# Shaping a nanobody against UPF0342 protein CN497_20185

The nanobody covers a largely helical surface of UPF0342 protein CN497_20185, from Bacillaceae. Glutamines and charged residues lie among hydrophobic side chains there, and a short loop completes the site.

Target sequence: MDVNLYNMTHDFERVLRRSNEFKSLKNIYREVNADPETKKLFNKFHNLQIELQNKQMTGQKIMRDEIEEVQKIGEVVQKNEIIVRLTEAEQRMNILIMELSKIITKPLQELYGKFEER

Starting nanobody: EVQLVESGGGVVQPGRSLRLSCAASGFTLKNYIMHWVRQAPGKGLEWIGNILNEENIEYNPSLKSLVTISRDDSTNTLYLQMNSLRAEDTAIYYCARGGYSFDSGYPLFFGGYWGKGTLVTVSS

All structures here are computer models, and the effects on binding are predicted from them, not measured. Residues are numbered sequentially along each chain, without an antibody numbering scheme. Every replacement is made in the binder, and each design is built from and compared with the best design so far.

## 1. Position 32

What happens on changing tyrosine 32 to histidine in CDR1?

Prediction: The design comes out about level, so tyrosine stays. Both rings rest against target Gln91. Histidine adds a hydrogen bond to target Glu88, but that brings no clear benefit.

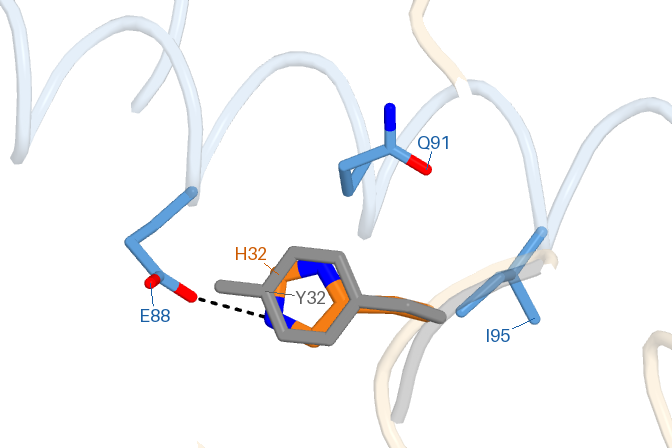
Tyrosine 32 to histidine, with the old side chain gray, the new one orange, and target Glu88, Gln91 and Ile95 blue. Each close-up shows one of several predicted models, with close polar atoms joined by dashes; a bond that most other predictions lack is treated as absent in the text.

## 2. Positions 52 and 103

What follows from changing leucine 52 to arginine in CDR2 and aspartate 103 to isoleucine in CDR3?

Prediction: Predicted binding is essentially unchanged, and neither replacement is kept. Position 52 trades packing on target Ile95 for Met98, plausibly through arginine's hydrocarbon stem. Position 103 goes from grazing target His46 to having no steady partner.

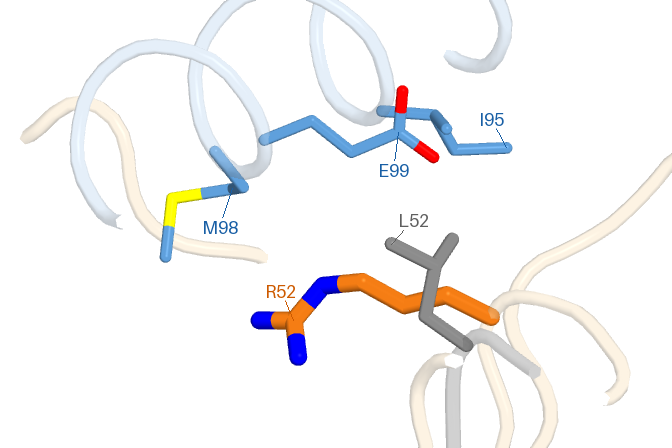
Leucine 52 to arginine, beside target Ile95, Met98 and Glu99.

## 3. Positions 56 and 100

How does the binder fare with asparagine 56 to isoleucine in CDR2 and tyrosine 100 to arginine in CDR3?

Prediction: It comes out ahead, and both replacements carry forward. Position 56 shifts its packing from target Lys102 to Glu99. Where Tyr100 lay against target Asn94, Arg100 forms a salt bridge with target Glu90 and a hydrogen bond to His46. The charge pairing is a likely contributor, though neither replacement is tested alone.

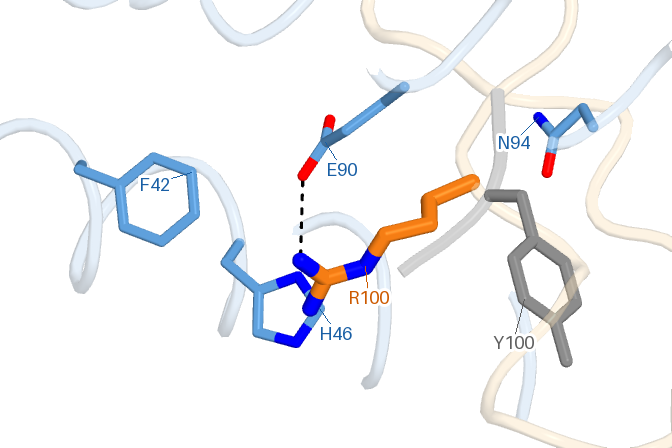
Tyrosine 100 to arginine, with target Phe42, His46, Glu90 and Asn94.

## 4. Position 111

What is the effect of glycine 111 to serine in CDR3?

Prediction: There is no clear gain or loss, and glycine remains. Gly111 only brushes target Phe45 and Gln49, whereas Ser111 hydrogen-bonds to Gln49. That bond uses the backbone, so it does not require a serine side chain.

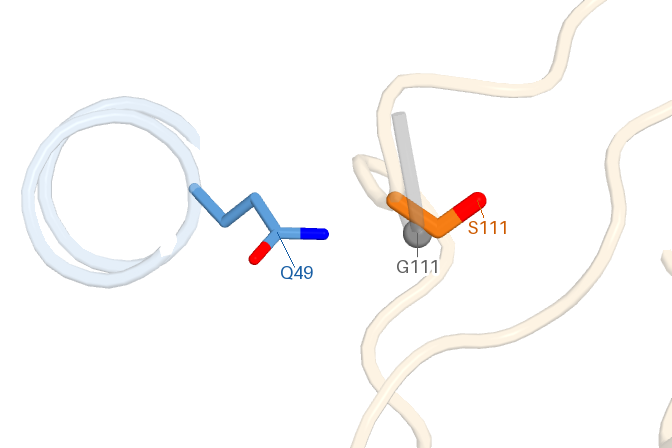
Glycine 111 to serine, next to target Gln49.

## 5. Positions 31, 57 and 58

What comes of asparagine 31 to valine in CDR1, with isoleucine 57 to glutamine and glutamate 58 to arginine in CDR2?

Prediction: The result is a large predicted loss, and the design is dropped. Asn31 originally skims target Gln91 and Ile95, Glu58 skims target Met98, and Ile57 has no lasting contact. The variant cannot be placed confidently, which those light contacts do not explain.

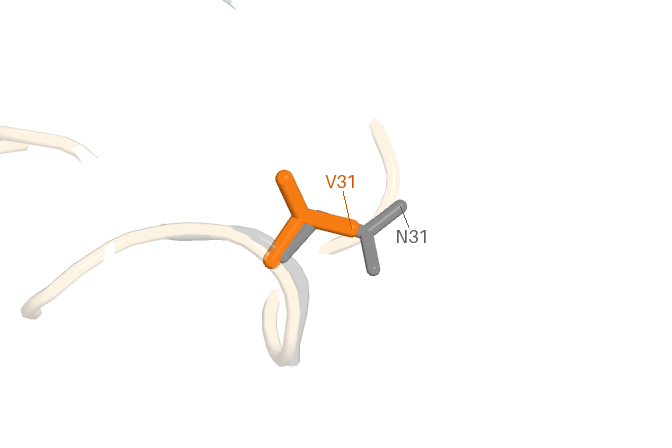
Asparagine 31 to valine, overlaid on the earlier pose, with no target residue close enough to draw.

## 6. Positions 52, 99 and 102

How does leucine 52 to glutamate perform alongside glycine 99 to proline and phenylalanine 102 to leucine in CDR3?

Prediction: This is a far poorer predicted binder, and it is discarded. Beforehand, binder Leu52 covers target Ile95 and Met98, the Gly99 backbone bonds to target Asn94, and Phe102 lies across target Glu90, Met93, Asn94 and Ile97. No reliable pose emerges afterward. A charge beside hydrophobic residues, proline's missing amide hydrogen or the lost aromatic ring could each be responsible.

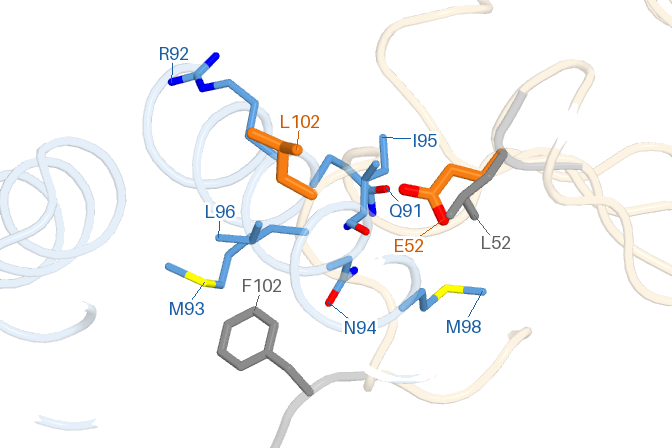
Phenylalanine 102 to leucine and leucine 52 to glutamate, overlaid on the earlier pose near target Met93, Asn94, Ile95 and Met98.

## 7. Position 58

What does glutamate 58 to lysine do on its own?

Prediction: The design falls behind, so glutamate stays. Marginal contact with target Met98 gives way to an uncertain placement of the binder. Glutamate may matter through its charge or through the shape of CDR2, but the contacts do not settle this.

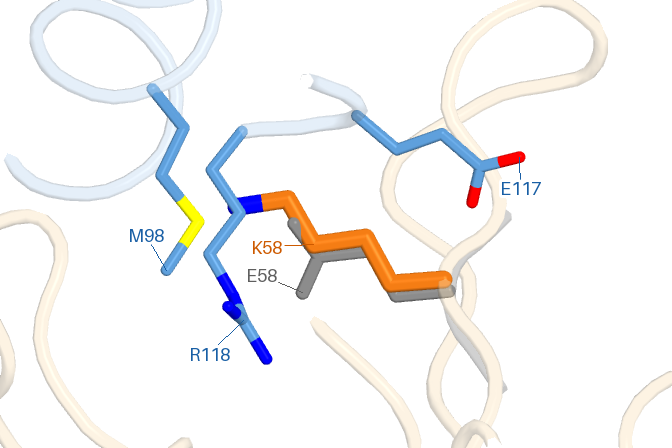
Glutamate 58 to lysine, with target Met98, Glu117 and Arg118.

## 8. Position 32

How does tyrosine 32 to serine compare?

Prediction: Serine gives a predicted gain and joins the best design so far. Like tyrosine, it sits against target Gln91. Elsewhere, binder Arg97 gains a salt bridge to target Glu88, while some packing on target Ile95 and Met98 disappears. A small residue may leave room for that bridge in a way that the tyrosine and histidine rings do not.

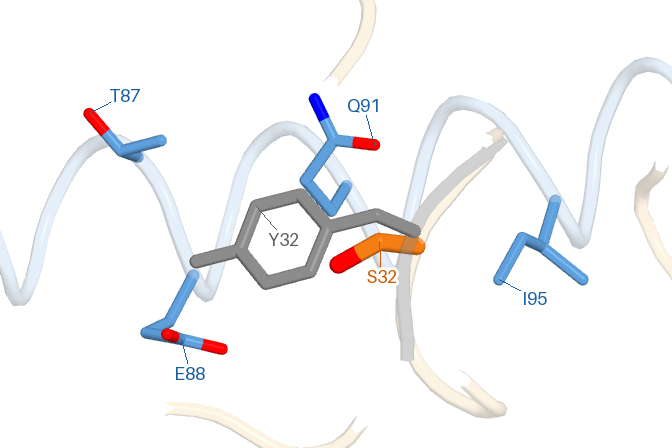
Tyrosine 32 to serine, among target Thr87, Glu88, Gln91 and Ile95.

## 9. Position 33

What happens with isoleucine 33 to leucine in CDR1?

Prediction: A predicted loss leaves isoleucine in place. The backbone bond to target Gln91 survives, but packing moves from target Asn94 to Met98, and binder Ser32 loses contact with Gln91. The two side chains are the same size, so the position of the branch probably matters.

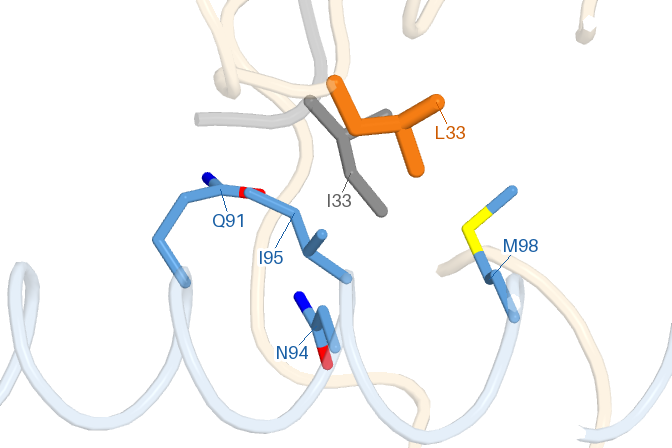
Isoleucine 33 to leucine, facing target Gln91, Asn94, Ile95 and Met98.

## 10. Positions 33, 100 and 108

What if isoleucine 33 to leucine comes with arginine 100 to glutamine and leucine 108 to serine in CDR3?

Prediction: The combination comes out behind and is not kept. Leu33 again moves to target Met98. Neutral Gln100 still touches target Glu90 but loses the salt bridge and the bond to His46. Position 108 exchanges packing on target Gln49 and Gln53 for a hydrogen bond to Gln53. Since Leu33 is unfavorable alone, the part played by the other two is unclear.

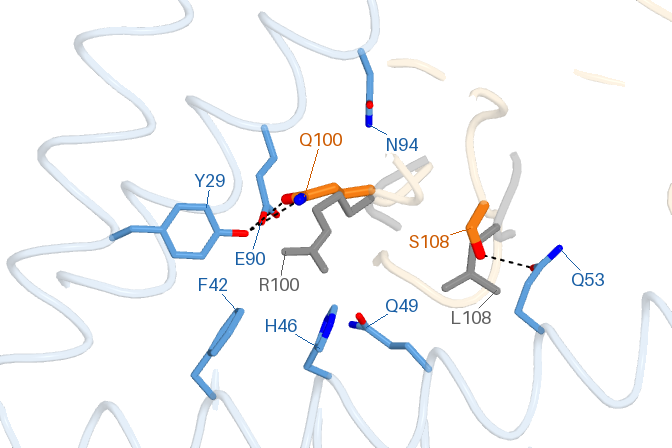
Arginine 100 to glutamine and leucine 108 to serine, with target His46, Gln49, Gln53 and Glu90.

## 11. Position 112

Where does glycine 112 to proline in CDR3 leave the design?

Prediction: It comes out far ahead, and proline carries forward. Gly112 scarcely reaches target Phe45, Val70 and Gly74. Pro112 settles against target Phe45, Gly74 and Thr87, and its backbone bonds to target Gln78. The compact ring probably fills spare space while stiffening the loop. Binder Ile33 also gains packing on target Gln91, Ile95 and Met98.

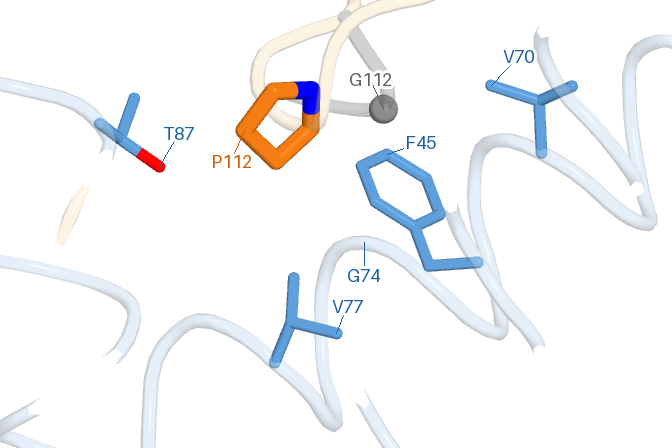
Glycine 112 to proline, with target Phe45, Val70, Gly74, Val77 and Thr87.

## 12. Positions 52 and 99

What results from pairing leucine 52 to isoleucine with glycine 99 to proline?

Prediction: The pair makes a poorer predicted binder and is set aside. Ile52 preserves the packing on target Ile95 and Met98, and Pro99, like the glycine, only grazes the target. Nearby, binder Arg100 loses its backbone bond to target Asn94, and Phe102 leaves target Met93. Proline may distort this stretch of CDR3, though its effect is not isolated.

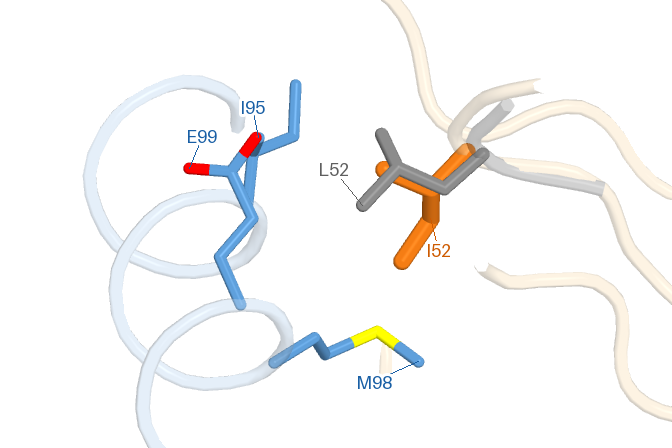
Leucine 52 to isoleucine, beside target Ile95, Met98 and Glu99.

## 13. Position 112

How does the interface respond to proline 112 to tryptophan?

Prediction: The predicted loss is large, so proline stays. Tryptophan still touches target Phe45 and Thr87 and reaches Val77, but gives up the Gly74 contact and the backbone bond to Gln78. Binder Phe110 also loses its hold on target Gln49 and Leu52. Taken with glycine, this suggests a site suited to a compact, rigid residue.

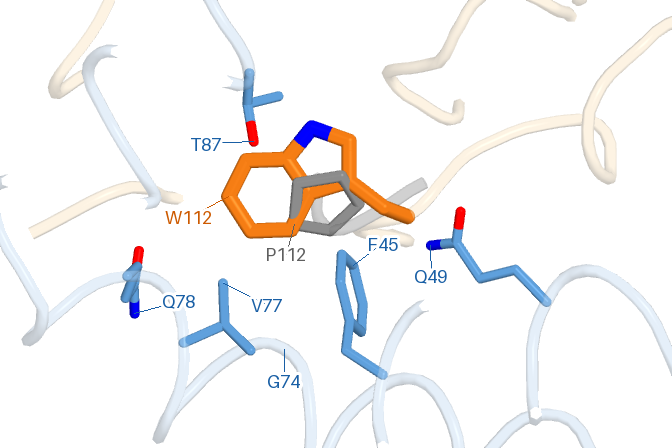
Proline 112 to tryptophan, with target Phe45, Gly74, Val77, Gln78 and Thr87.

## 14. Positions 31, 58 and 110

What about asparagine 31 to methionine, glutamate 58 to methionine and, in CDR3, phenylalanine 110 to histidine?

Prediction: This design lands far behind and is dropped. Asn31 and Glu58 contact the target only lightly, whereas Phe110 nestles among target Gln49, Leu52, Gln53 and Ile62. The variant has no dependable pose. Polar histidine may suit that partly hydrophobic patch poorly, but replacing Glu58 has already proved unfavorable, so the cause is uncertain.

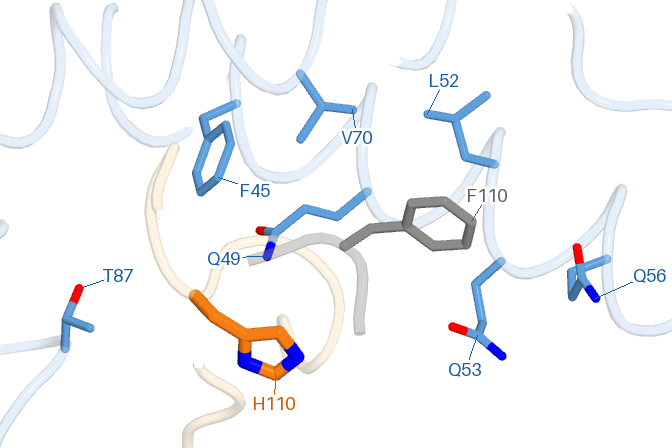
Phenylalanine 110 to histidine, overlaid on the earlier pose near target Gln49, Leu52, Gln53 and Val70.

## 15. Positions 100 and 109

How do arginine 100 to leucine and phenylalanine 109 to asparagine act together in CDR3?

Prediction: They produce a much poorer predicted binder, and neither is kept. In the best design so far, Arg100 now leans on target Met98 and bonds through its backbone to Asn94, while Phe109 meets target Gln56. The variant's placement is unresolved, so the cost of losing the charge cannot be separated from that of losing the ring.

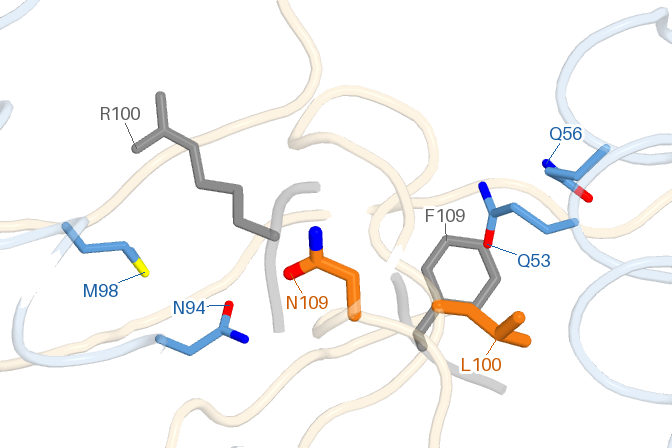
Arginine 100 to leucine and phenylalanine 109 to asparagine, overlaid on the earlier pose with target Gln53, Gln56, Asn94 and Met98.

## 16. Position 101

What follows from serine 101 to aspartate in CDR3?

Prediction: The two designs are roughly tied, and serine remains. Neither residue holds a steady contact with the target in these models, which may be why the added charge matters little.

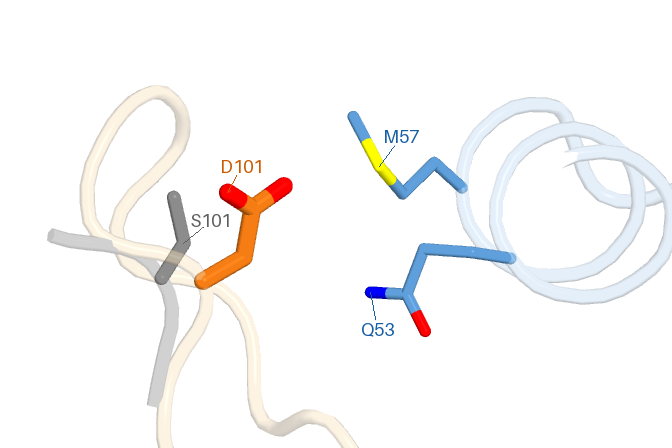
Serine 101 to aspartate, with target Gln53 and Met57.

## 17. Positions 52, 108 and 109

What happens with leucine 52 to tyrosine, leucine 108 to asparagine and phenylalanine 109 to proline?

Prediction: This is a better predicted binder, and all three carry forward. Tyr52 keeps the packing on target Ile95 and Met98, Asn108 stays against target Gln53, and Pro109 loosens the contact with target Gln56. The gain may be indirect: binder Asn53 and Arg97 acquire hydrogen bonds to target Glu99 and Thr87, respectively, and Arg100 returns to target Glu90. No single replacement can take the credit.

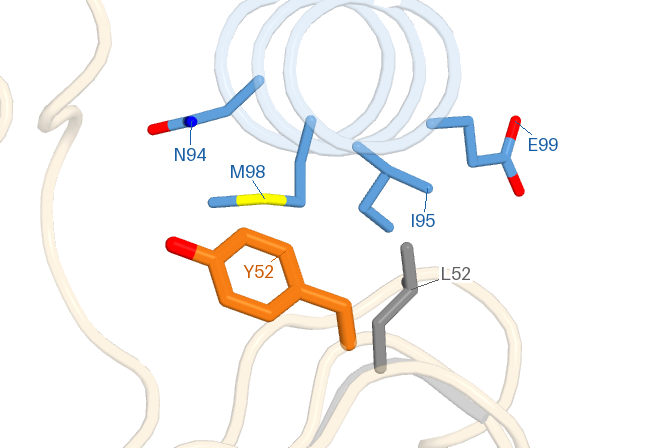
Leucine 52 to tyrosine, facing target Asn94, Ile95, Met98 and Glu99.

## 18. Positions 27, 102 and 113

How does phenylalanine 27 to asparagine in CDR1 fare with phenylalanine 102 to proline and tyrosine 113 to methionine in CDR3?

Prediction: The outcome is a predicted loss, and none is kept. Position 27 loses a faint contact with target Glu88. Pro102 gives up phenylalanine's packing on target Met93, Asn94 and Ile97, and Met113 only brushes target Gln78, where tyrosine rested. Lost aromatic packing is a plausible cause, though the individual effects are unknown.

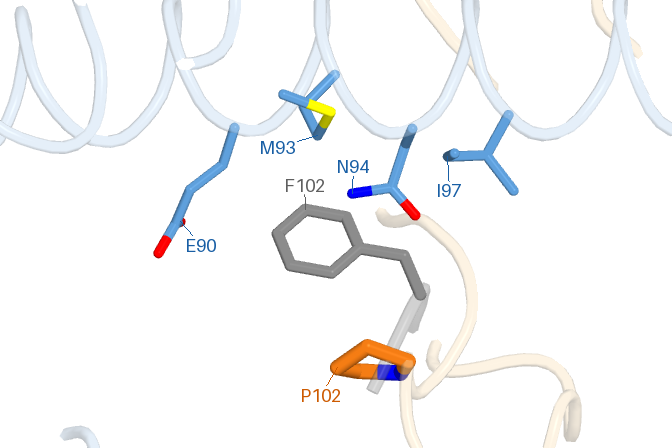
Phenylalanine 102 to proline, with target Glu90, Met93, Asn94 and Ile97.

## What this target wants from a binder

Design 17 is the best overall, with a confidently modelled interface and a large predicted gain over the start. It carries Ser32, Tyr52, Ile56, Arg100, Asn108, Pro109 and Pro112.

Its sequence: EVQLVESGGGVVQPGRSLRLSCAASGFTLKNSIMHWVRQAPGKGLEWIGNIYNEEIIEYNPSLKSLVTISRDDSTNTLYLQMNSLRAEDTAIYYCARGGRSFDSGYPNPFGPYWGKGTLVTVSS

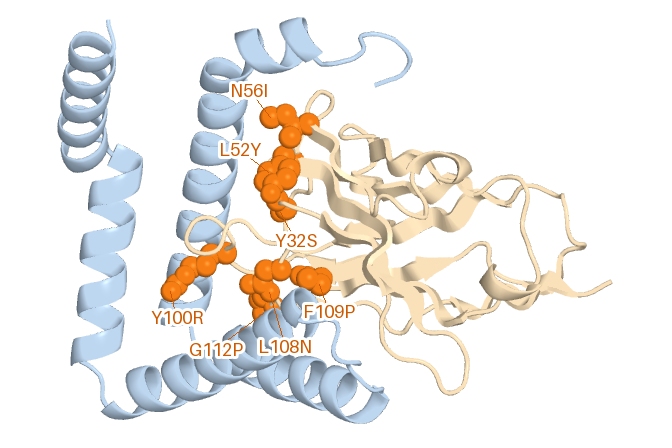
The whole final complex, with the target pale blue, the binder pale orange and side chains that differ from the start as orange spheres.

The clearest lessons come from single replacements. The predictions favor a compact proline at binder position 112 against target Phe45, a small serine at 32, and isoleucine over leucine at 33, beside target Asn94 and Ile95.

Combined replacements and modelled contacts point more tentatively to aromatic side chains on the hydrophobic patches: binder Phe102 on target Met93 and Ile97, Phe110 on target Leu52 and Ile62, and Tyr52 on target Ile95 and Met98. They also favor arginines at binder positions 97 and 100, opposite target Glu88 and Glu90. The framework contributes too, with binder Leu45 and Trp114, never varied, covering target Ile67.

The predictions disfavor bulky tryptophan at 112 and every design that replaces Glu58, despite its slight contact. Designs that put proline at 99, remove Arg100 or replace the phenylalanine at 102 or 110 also fall behind, although always in the company of other replacements.